Mutating a minibinder against an NTF2-related export protein

A phenylalanine on the target's first helix was the only aromatic residue at the binding site, which otherwise comprised nearby helical residues, the N-terminal methionine and an exposed stretch of β-strand. The target was the NTF2-related export protein of Oikopleura dioica, or possibly one domain of it, and the binder was a 67-residue miniprotein. All structures and binding effects described here came from computation, and none was measured.

Target sequence: MNDKEFKERTEDAEQAAQQLCDSYYECLDKKRHQIHRMYAESSILIYDGKRLKSQDEIKKQLNEGDESNHRIETLDVQPVDDSMTDGKSSFLISAAGSVRFGTKSAIQKVFNHHFVVAKVDGHLKIISQTVRHFSEIERRR

Starting binder: MSEALQEAVRVILRLLEFRGFTVKDVDVRERGDKYIVRVIVQDKDGNLQVKIYILYRDGPFEALLLQ

Co-folded model of the target and the binder:
Amino acid sequence: MNDKEFKERTEDAEQAAQQLCDSYYECLDKKRHQIHRMYAESSILIYDGKRLKSQDEIKKQLNEGDESNHRIETLDVQPVDDSMTDGKSSFLISAAGSVRFGTKSAIQKVFNHHFVVAKVDGHLKIISQTVRHFSEIERRR
Amino acid sequence: MSEALQEAVRVILRLLEFRGFTVKDVDVRERGDKYIVRVIVQDKDGNLQVKIYILYRDGPFEALLLQ
């Protein structure tokens, strides 16, 4: 891989990760009734082990959850050549950090989110996603 | 760049190398209330990854890196 290809692939990947970070968590935390629009029509979400196979199932699951506030601490992205996206630019994006659920006595968890995304007409669409939460964060203070 | 930030970056790079990544590029930027550390790595299979560490001013850098 020459220097130009290296730079272009890494810049595209970083841009995709930033676009996802900026839009998905803002939507999930503050505009959750619209969150289903970020998914492709036939997307699959695995939510803490529960398989959701349609945009409607995803909408229902995510809108039944408590209010959340995500704080992203790490973001990994890898460009992929994936025929599952019909030759569209595709990225594997992993986000990790902490999330608070609820408003009064908020429960804090560690999250890991893994996304396969593709650019469709200038917009990122989530093709598949895995969500894991861990029930406690030990903090040494 | 502060000494605490410099140390956090050094720890990030050491952990990545310990995990078997080859570090290809490092960029550190300040954005509002946080620092963005971008590290471009290549794994042993030749795959490129962009790793972005978001270090918040109100959080301990060390705690983020001890996961």

In the starting model, the binder's third strand paired with the target strand running from Arg71 to Pro79. Binder residues Lys24, Ile40 and Leu48 gathered around the phenylalanine, target Phe6, while binder Arg38, Lys51 and Asp58 formed salt bridges with target Glu14, Asp76 and Arg71, respectively. Each round mutated the template, meaning the best design so far, and was judged against it.

Round 1 tested K51R, which was predicted to be strongly deleterious. Lys51, on the binder's third strand, had lain against target Asp76 and formed a salt bridge with it. The arginine variant could not be placed reliably on the target. Its charge was unchanged, so the longer side chain and broader tip may have fitted poorly.

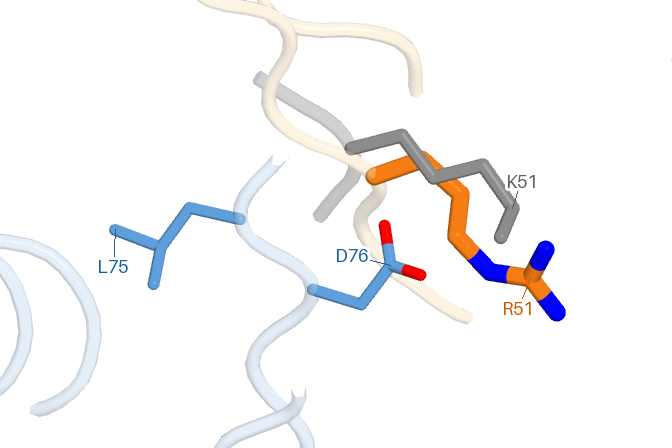
K51R near target Leu75 and Asp76, with the old side chain in gray, the new one in orange and target residues in blue. Each close-up shows one of several predicted models, with close polar atoms joined by dashes; the text counts only contacts that most of the models share.

With I52W in round 2, predicted affinity decreased sharply. Binder Ile52 had touched target Leu75 and shared a backbone hydrogen bond with it, whereas tryptophan left the binding mode uncertain. An indole was probably too bulky for the middle of the strand pairing.

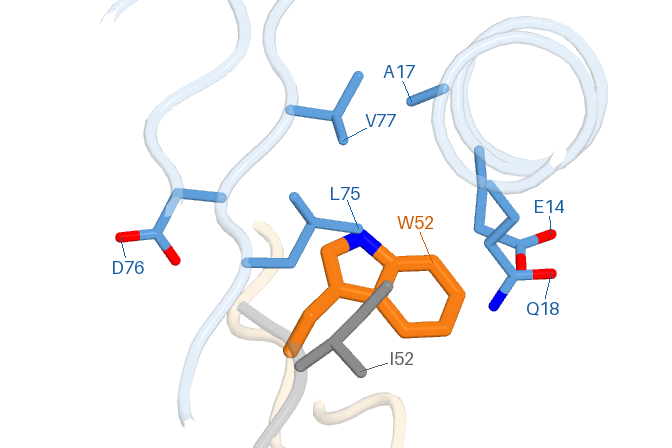
I52W with target Glu14, Ala17, Gln18, Leu75, Asp76 and Val77.

Round 3 introduced I54E, and the design ranked far lower. Binder Ile54 had rested against target Ile72 and Glu73, hydrogen bonding to the latter through the backbone. No dependable complex emerged with glutamate, plausibly because it put a negative charge beside a hydrophobic residue and another acid.

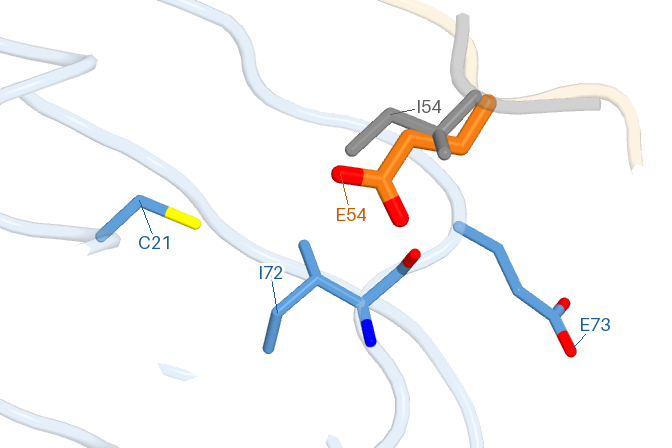
I54E, laid onto the earlier design's pose, with target Cys21, Ile72 and Glu73.

Round 4 tried I54F, which was predicted to strengthen binding. Phenylalanine kept the same target partners, Ile72 and Glu73, and the same backbone hydrogen bond. The contacts alone did not explain the gain, though a larger nonpolar surface may have covered this patch more fully. I54F entered the template.

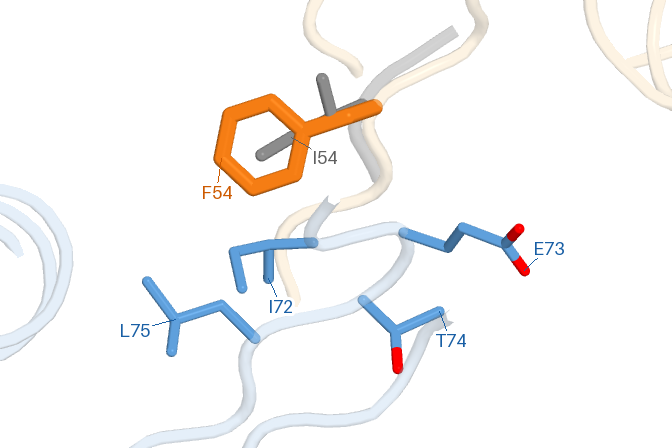
I54F beside target Ile72, Glu73, Thr74 and Leu75.

Under F54G and Y56I, paired in round 5, the modelled interface deteriorated badly. Besides the contacts of Phe54, the template had binder Tyr56 touching target Arg71 and hydrogen bonding to the Ile72 backbone. The variant had no trustworthy placement. Losing both rings likely stripped this end of the strand of its grip, but their shares could not be separated.

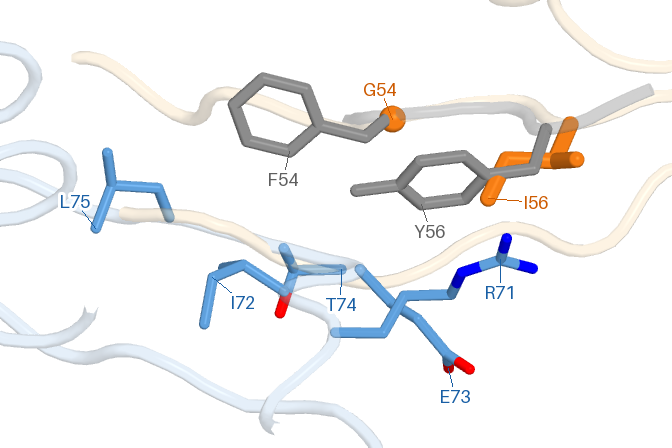
F54G and Y56I, laid onto the earlier design's pose, with target residues Arg71 to Leu75.

Round 6 combined F54I with F61Y and ranked lower. The restored isoleucine still met target Ile72 and Glu73, while position 61, in the binder's second helix, made no lasting target contact with either ring. The result agreed with round 4 in favoring phenylalanine over isoleucine, although F61Y may have contributed.

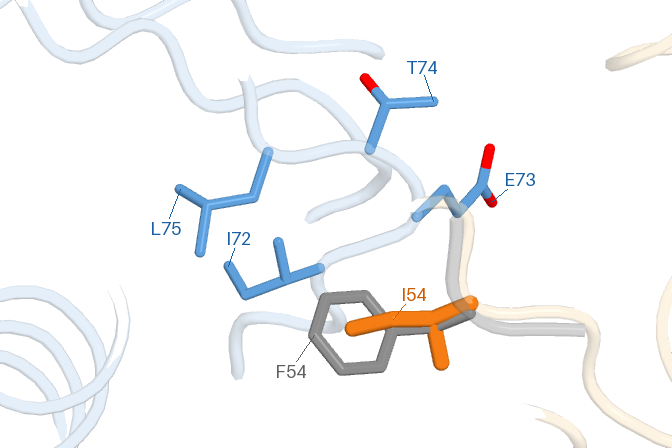
F54I alongside target Ile72, Glu73, Thr74 and Leu75.

In round 7, L48P was predicted to be beneficial. Leu48, early in the binder's third strand, had touched target Met1 and Phe6; proline met Phe6, Arg9, Thr10 and Pro79. Binder Gln42 also reached Phe6 and binder Val50 reached Glu14, though binder Gln49 lost a hydrogen bond to target Gln78. The compact, rigid ring seemed to nestle between the target's helix and strand, and L48P was carried forward.

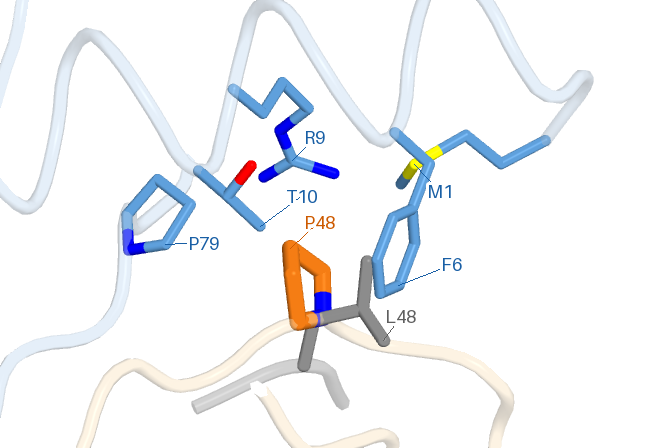
L48P among target Met1, Phe6, Arg9, Thr10 and Pro79.

K24P and F54Q, in round 8, were together predicted to weaken binding. Proline, on the binder's first strand, still touched target Phe6. Glutamine kept its hold on target Glu73, but both it and binder Tyr56 lost their packing with Ile72. Either reduced hydrophobic cover or a proline disturbing its strand could have been responsible.

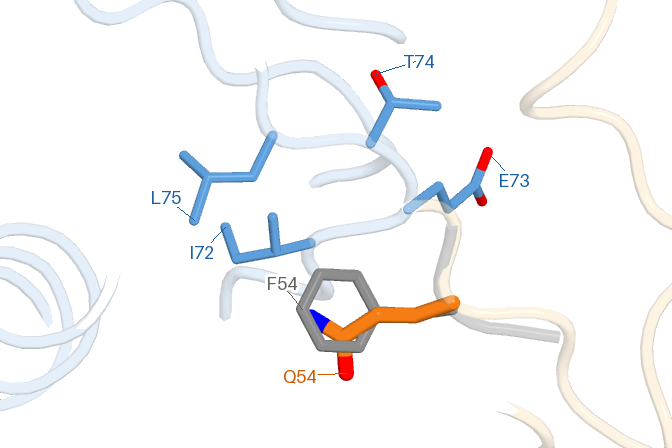
F54Q with target Ile72, Glu73, Thr74 and Leu75.

Round 9 made R31K, predicted to be neutral. Neither side chain at this position on the binder's first strand engaged the target steadily, and the charge was conserved. The template stayed as it was.

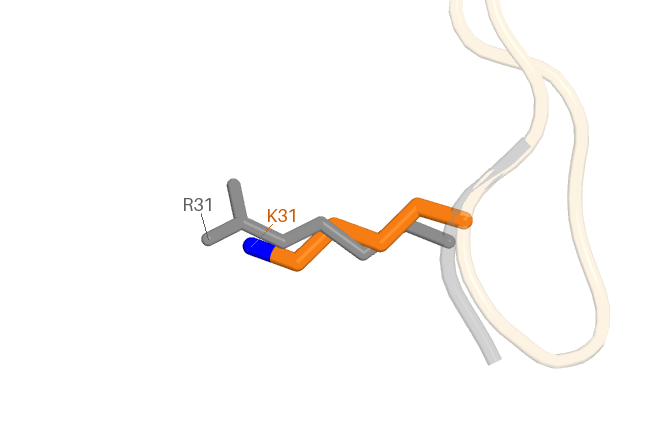
R31K, with no target residue close enough to be drawn.

Predicted affinity was essentially unchanged by N47E in round 10. Binder Asn47 had only grazed target Arg9, whereas glutamate formed a salt bridge with it, and the Gln49 hydrogen bond to target Gln78 returned. A peripheral ion pair may barely repay the cost of displacing water. The mutation was not kept.

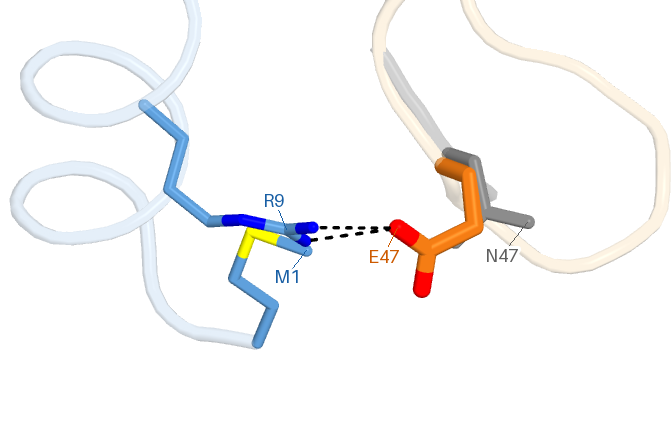
N47E near target Met1 and Arg9.

Round 11 brought I40K and G59E, and the design ranked about level with the template. On the binder's second strand, lysine touched target Phe6 and Thr10 as isoleucine had, presumably through its aliphatic stem. Loop position 59 lost its faint contact with target Arg71. The binder's second helix gained contacts with target Glu73, but Pro48 left target Thr10 and Tyr56 left target Ile72. Neither mutation was adopted.

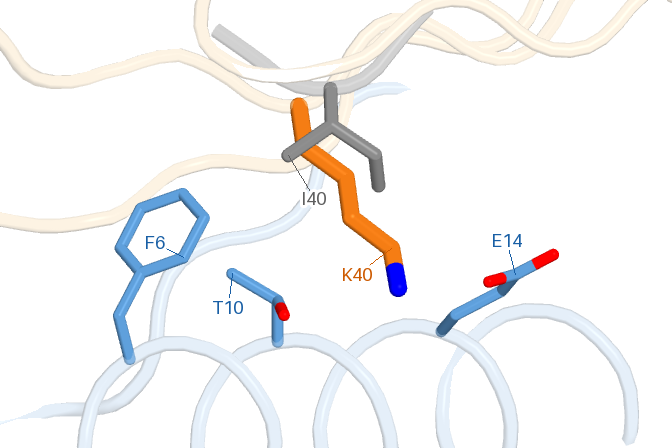
I40K with target Phe6, Thr10 and Glu14.

When round 12 made F61L and E62T, the modelled interface improved. Neither original residue in the binder's second helix had held a steady target contact. Now Leu61 and its neighbor Pro60 lay against target Glu73, while Thr62 stayed clear; some packing with target Thr10 and Ile72 was lost. Leucine may have let the helix settle closer, or removing an acid may have eased repulsion from Glu73. Neither was tested alone, and both joined the template.

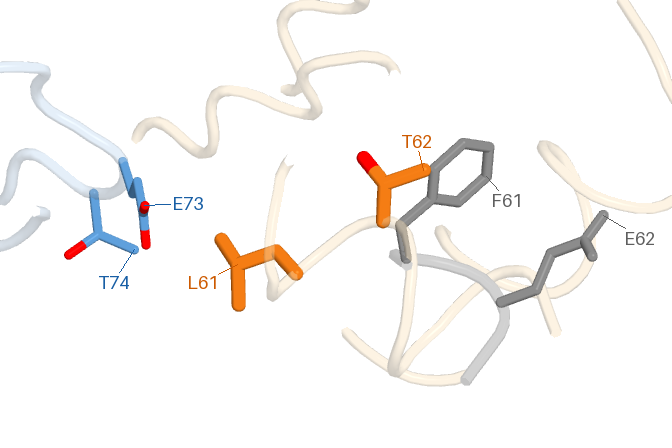
F61L and E62T, with the old binder laid onto the new pose, near target Glu73 and Thr74.

The round 13 pair, K24V and F54Y, was predicted to be neutral. Valine maintained the contact with target Phe6, and tyrosine preserved those with target Ile72 and Glu73. Both substitutions therefore appeared tolerable, unless their effects cancelled, and the template was unchanged.

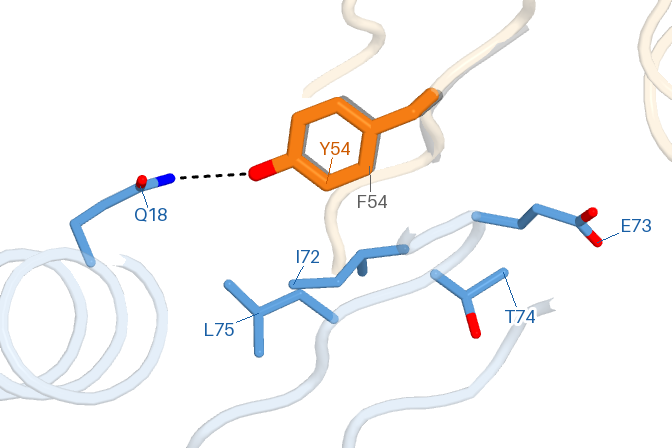
F54Y with target Gln18 and residues Ile72 to Leu75.

V50G followed in round 14 and was predicted to weaken binding greatly. Binder Val50 had lain against target Glu14 and Val77. Glycine kept the backbone hydrogen bond to Val77 but lost both side-chain contacts, and new contacts elsewhere did not compensate. The mutation probably left a cavity and made the pairing strand more flexible.

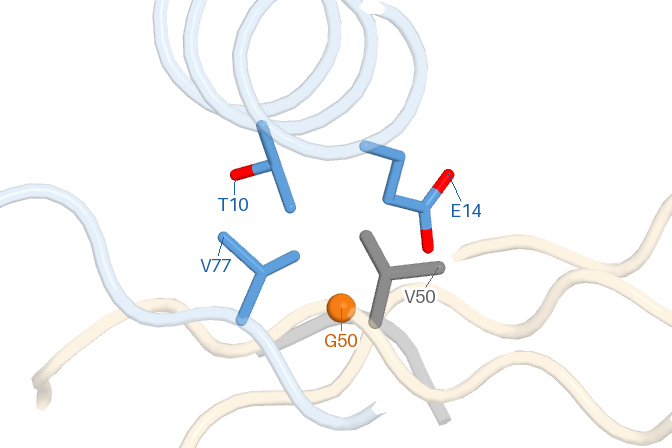
V50G with target Thr10, Glu14 and Val77.

Predicted affinity decreased in round 15 with I52V and F54Y. Both positions kept their target partners, but binder Val50 lost its packing with target Val77 and binder Arg38 its packing with Glu14, while a few contacts formed elsewhere. Since tyrosine had seemed tolerable in round 13, suspicion fell on the shorter valine beside target Leu75, though it was never isolated.

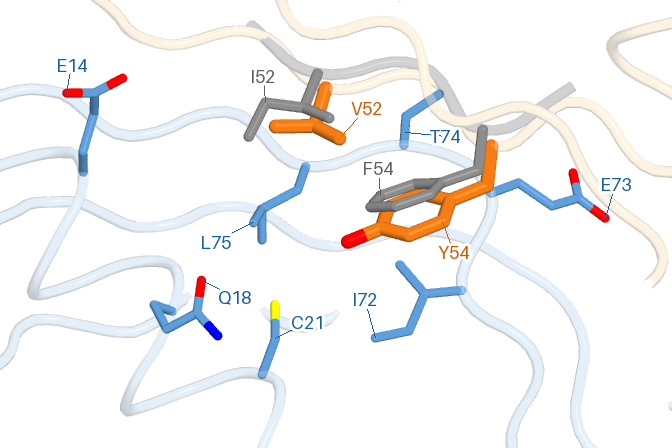
F54Y and I52V with target Glu14, Gln18, Cys21 and residues Ile72 to Leu75.

Round 16 tested K24G, and the design ranked lower. Binder Lys24 had leaned on target Phe6, which glycine could not reach, and regained contacts with target Thr10 and Gln78 did not offset this. Considering the valine of round 13, position 24 seemed to need some nonpolar bulk more than a charge.

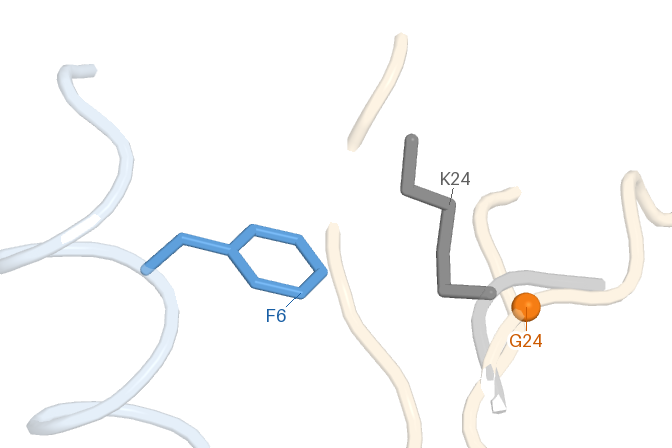
K24G beside target Phe6.

Round 17 retried N47E on the newer template, where it was again predicted to be neutral. Glancing contacts with target Met1, Phe6 and Arg9 gave way to a salt bridge with Arg9, and binder Gln49 again hydrogen bonded to target Gln78. These polar additions brought no clear benefit, and Asn47 remained.

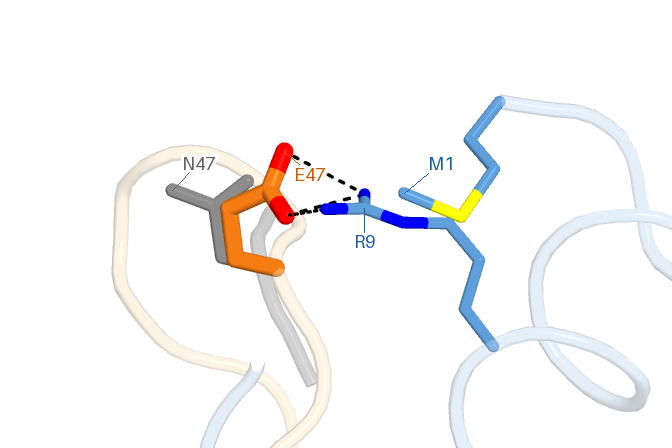
N47E with target Met1 and Arg9.

The best design was the template from round 12, carrying L48P, I54F, F61L and E62T. It ranked far higher than the starting binder, and its interface was modelled with confidence.

Final binder: MSEALQEAVRVILRLLEFRGFTVKDVDVRERGDKYIVRVIVQDKDGNPQVKIYFLYRDGPLTALLLQ

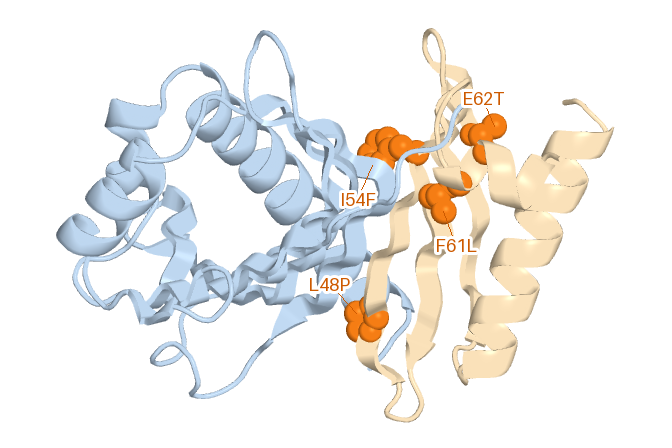
The final complex, with the target in pale blue, the binder in pale orange and side chains that differ from the start as orange spheres.

Overall, the predictions favored a binder strand hydrogen bonded to target Ile72, Glu73, Leu75 and Val77 and lined with well-fitted hydrophobic side chains: valine at binder position 50, isoleucine at 52 and an aromatic ring at 54, with Tyr56 retained beyond them. Around target Phe6, they favored proline at 48 and a side chain able to reach the ring from 24. Lysine was preferred to arginine opposite target Asp76, and Leu61 with Thr62 was favored as a pair near target Glu73. An extra salt bridge to target Arg9 offered little. The changes to avoid were glycine at contact positions, tryptophan at 52, and an acid, or probably a polar amide, at 54.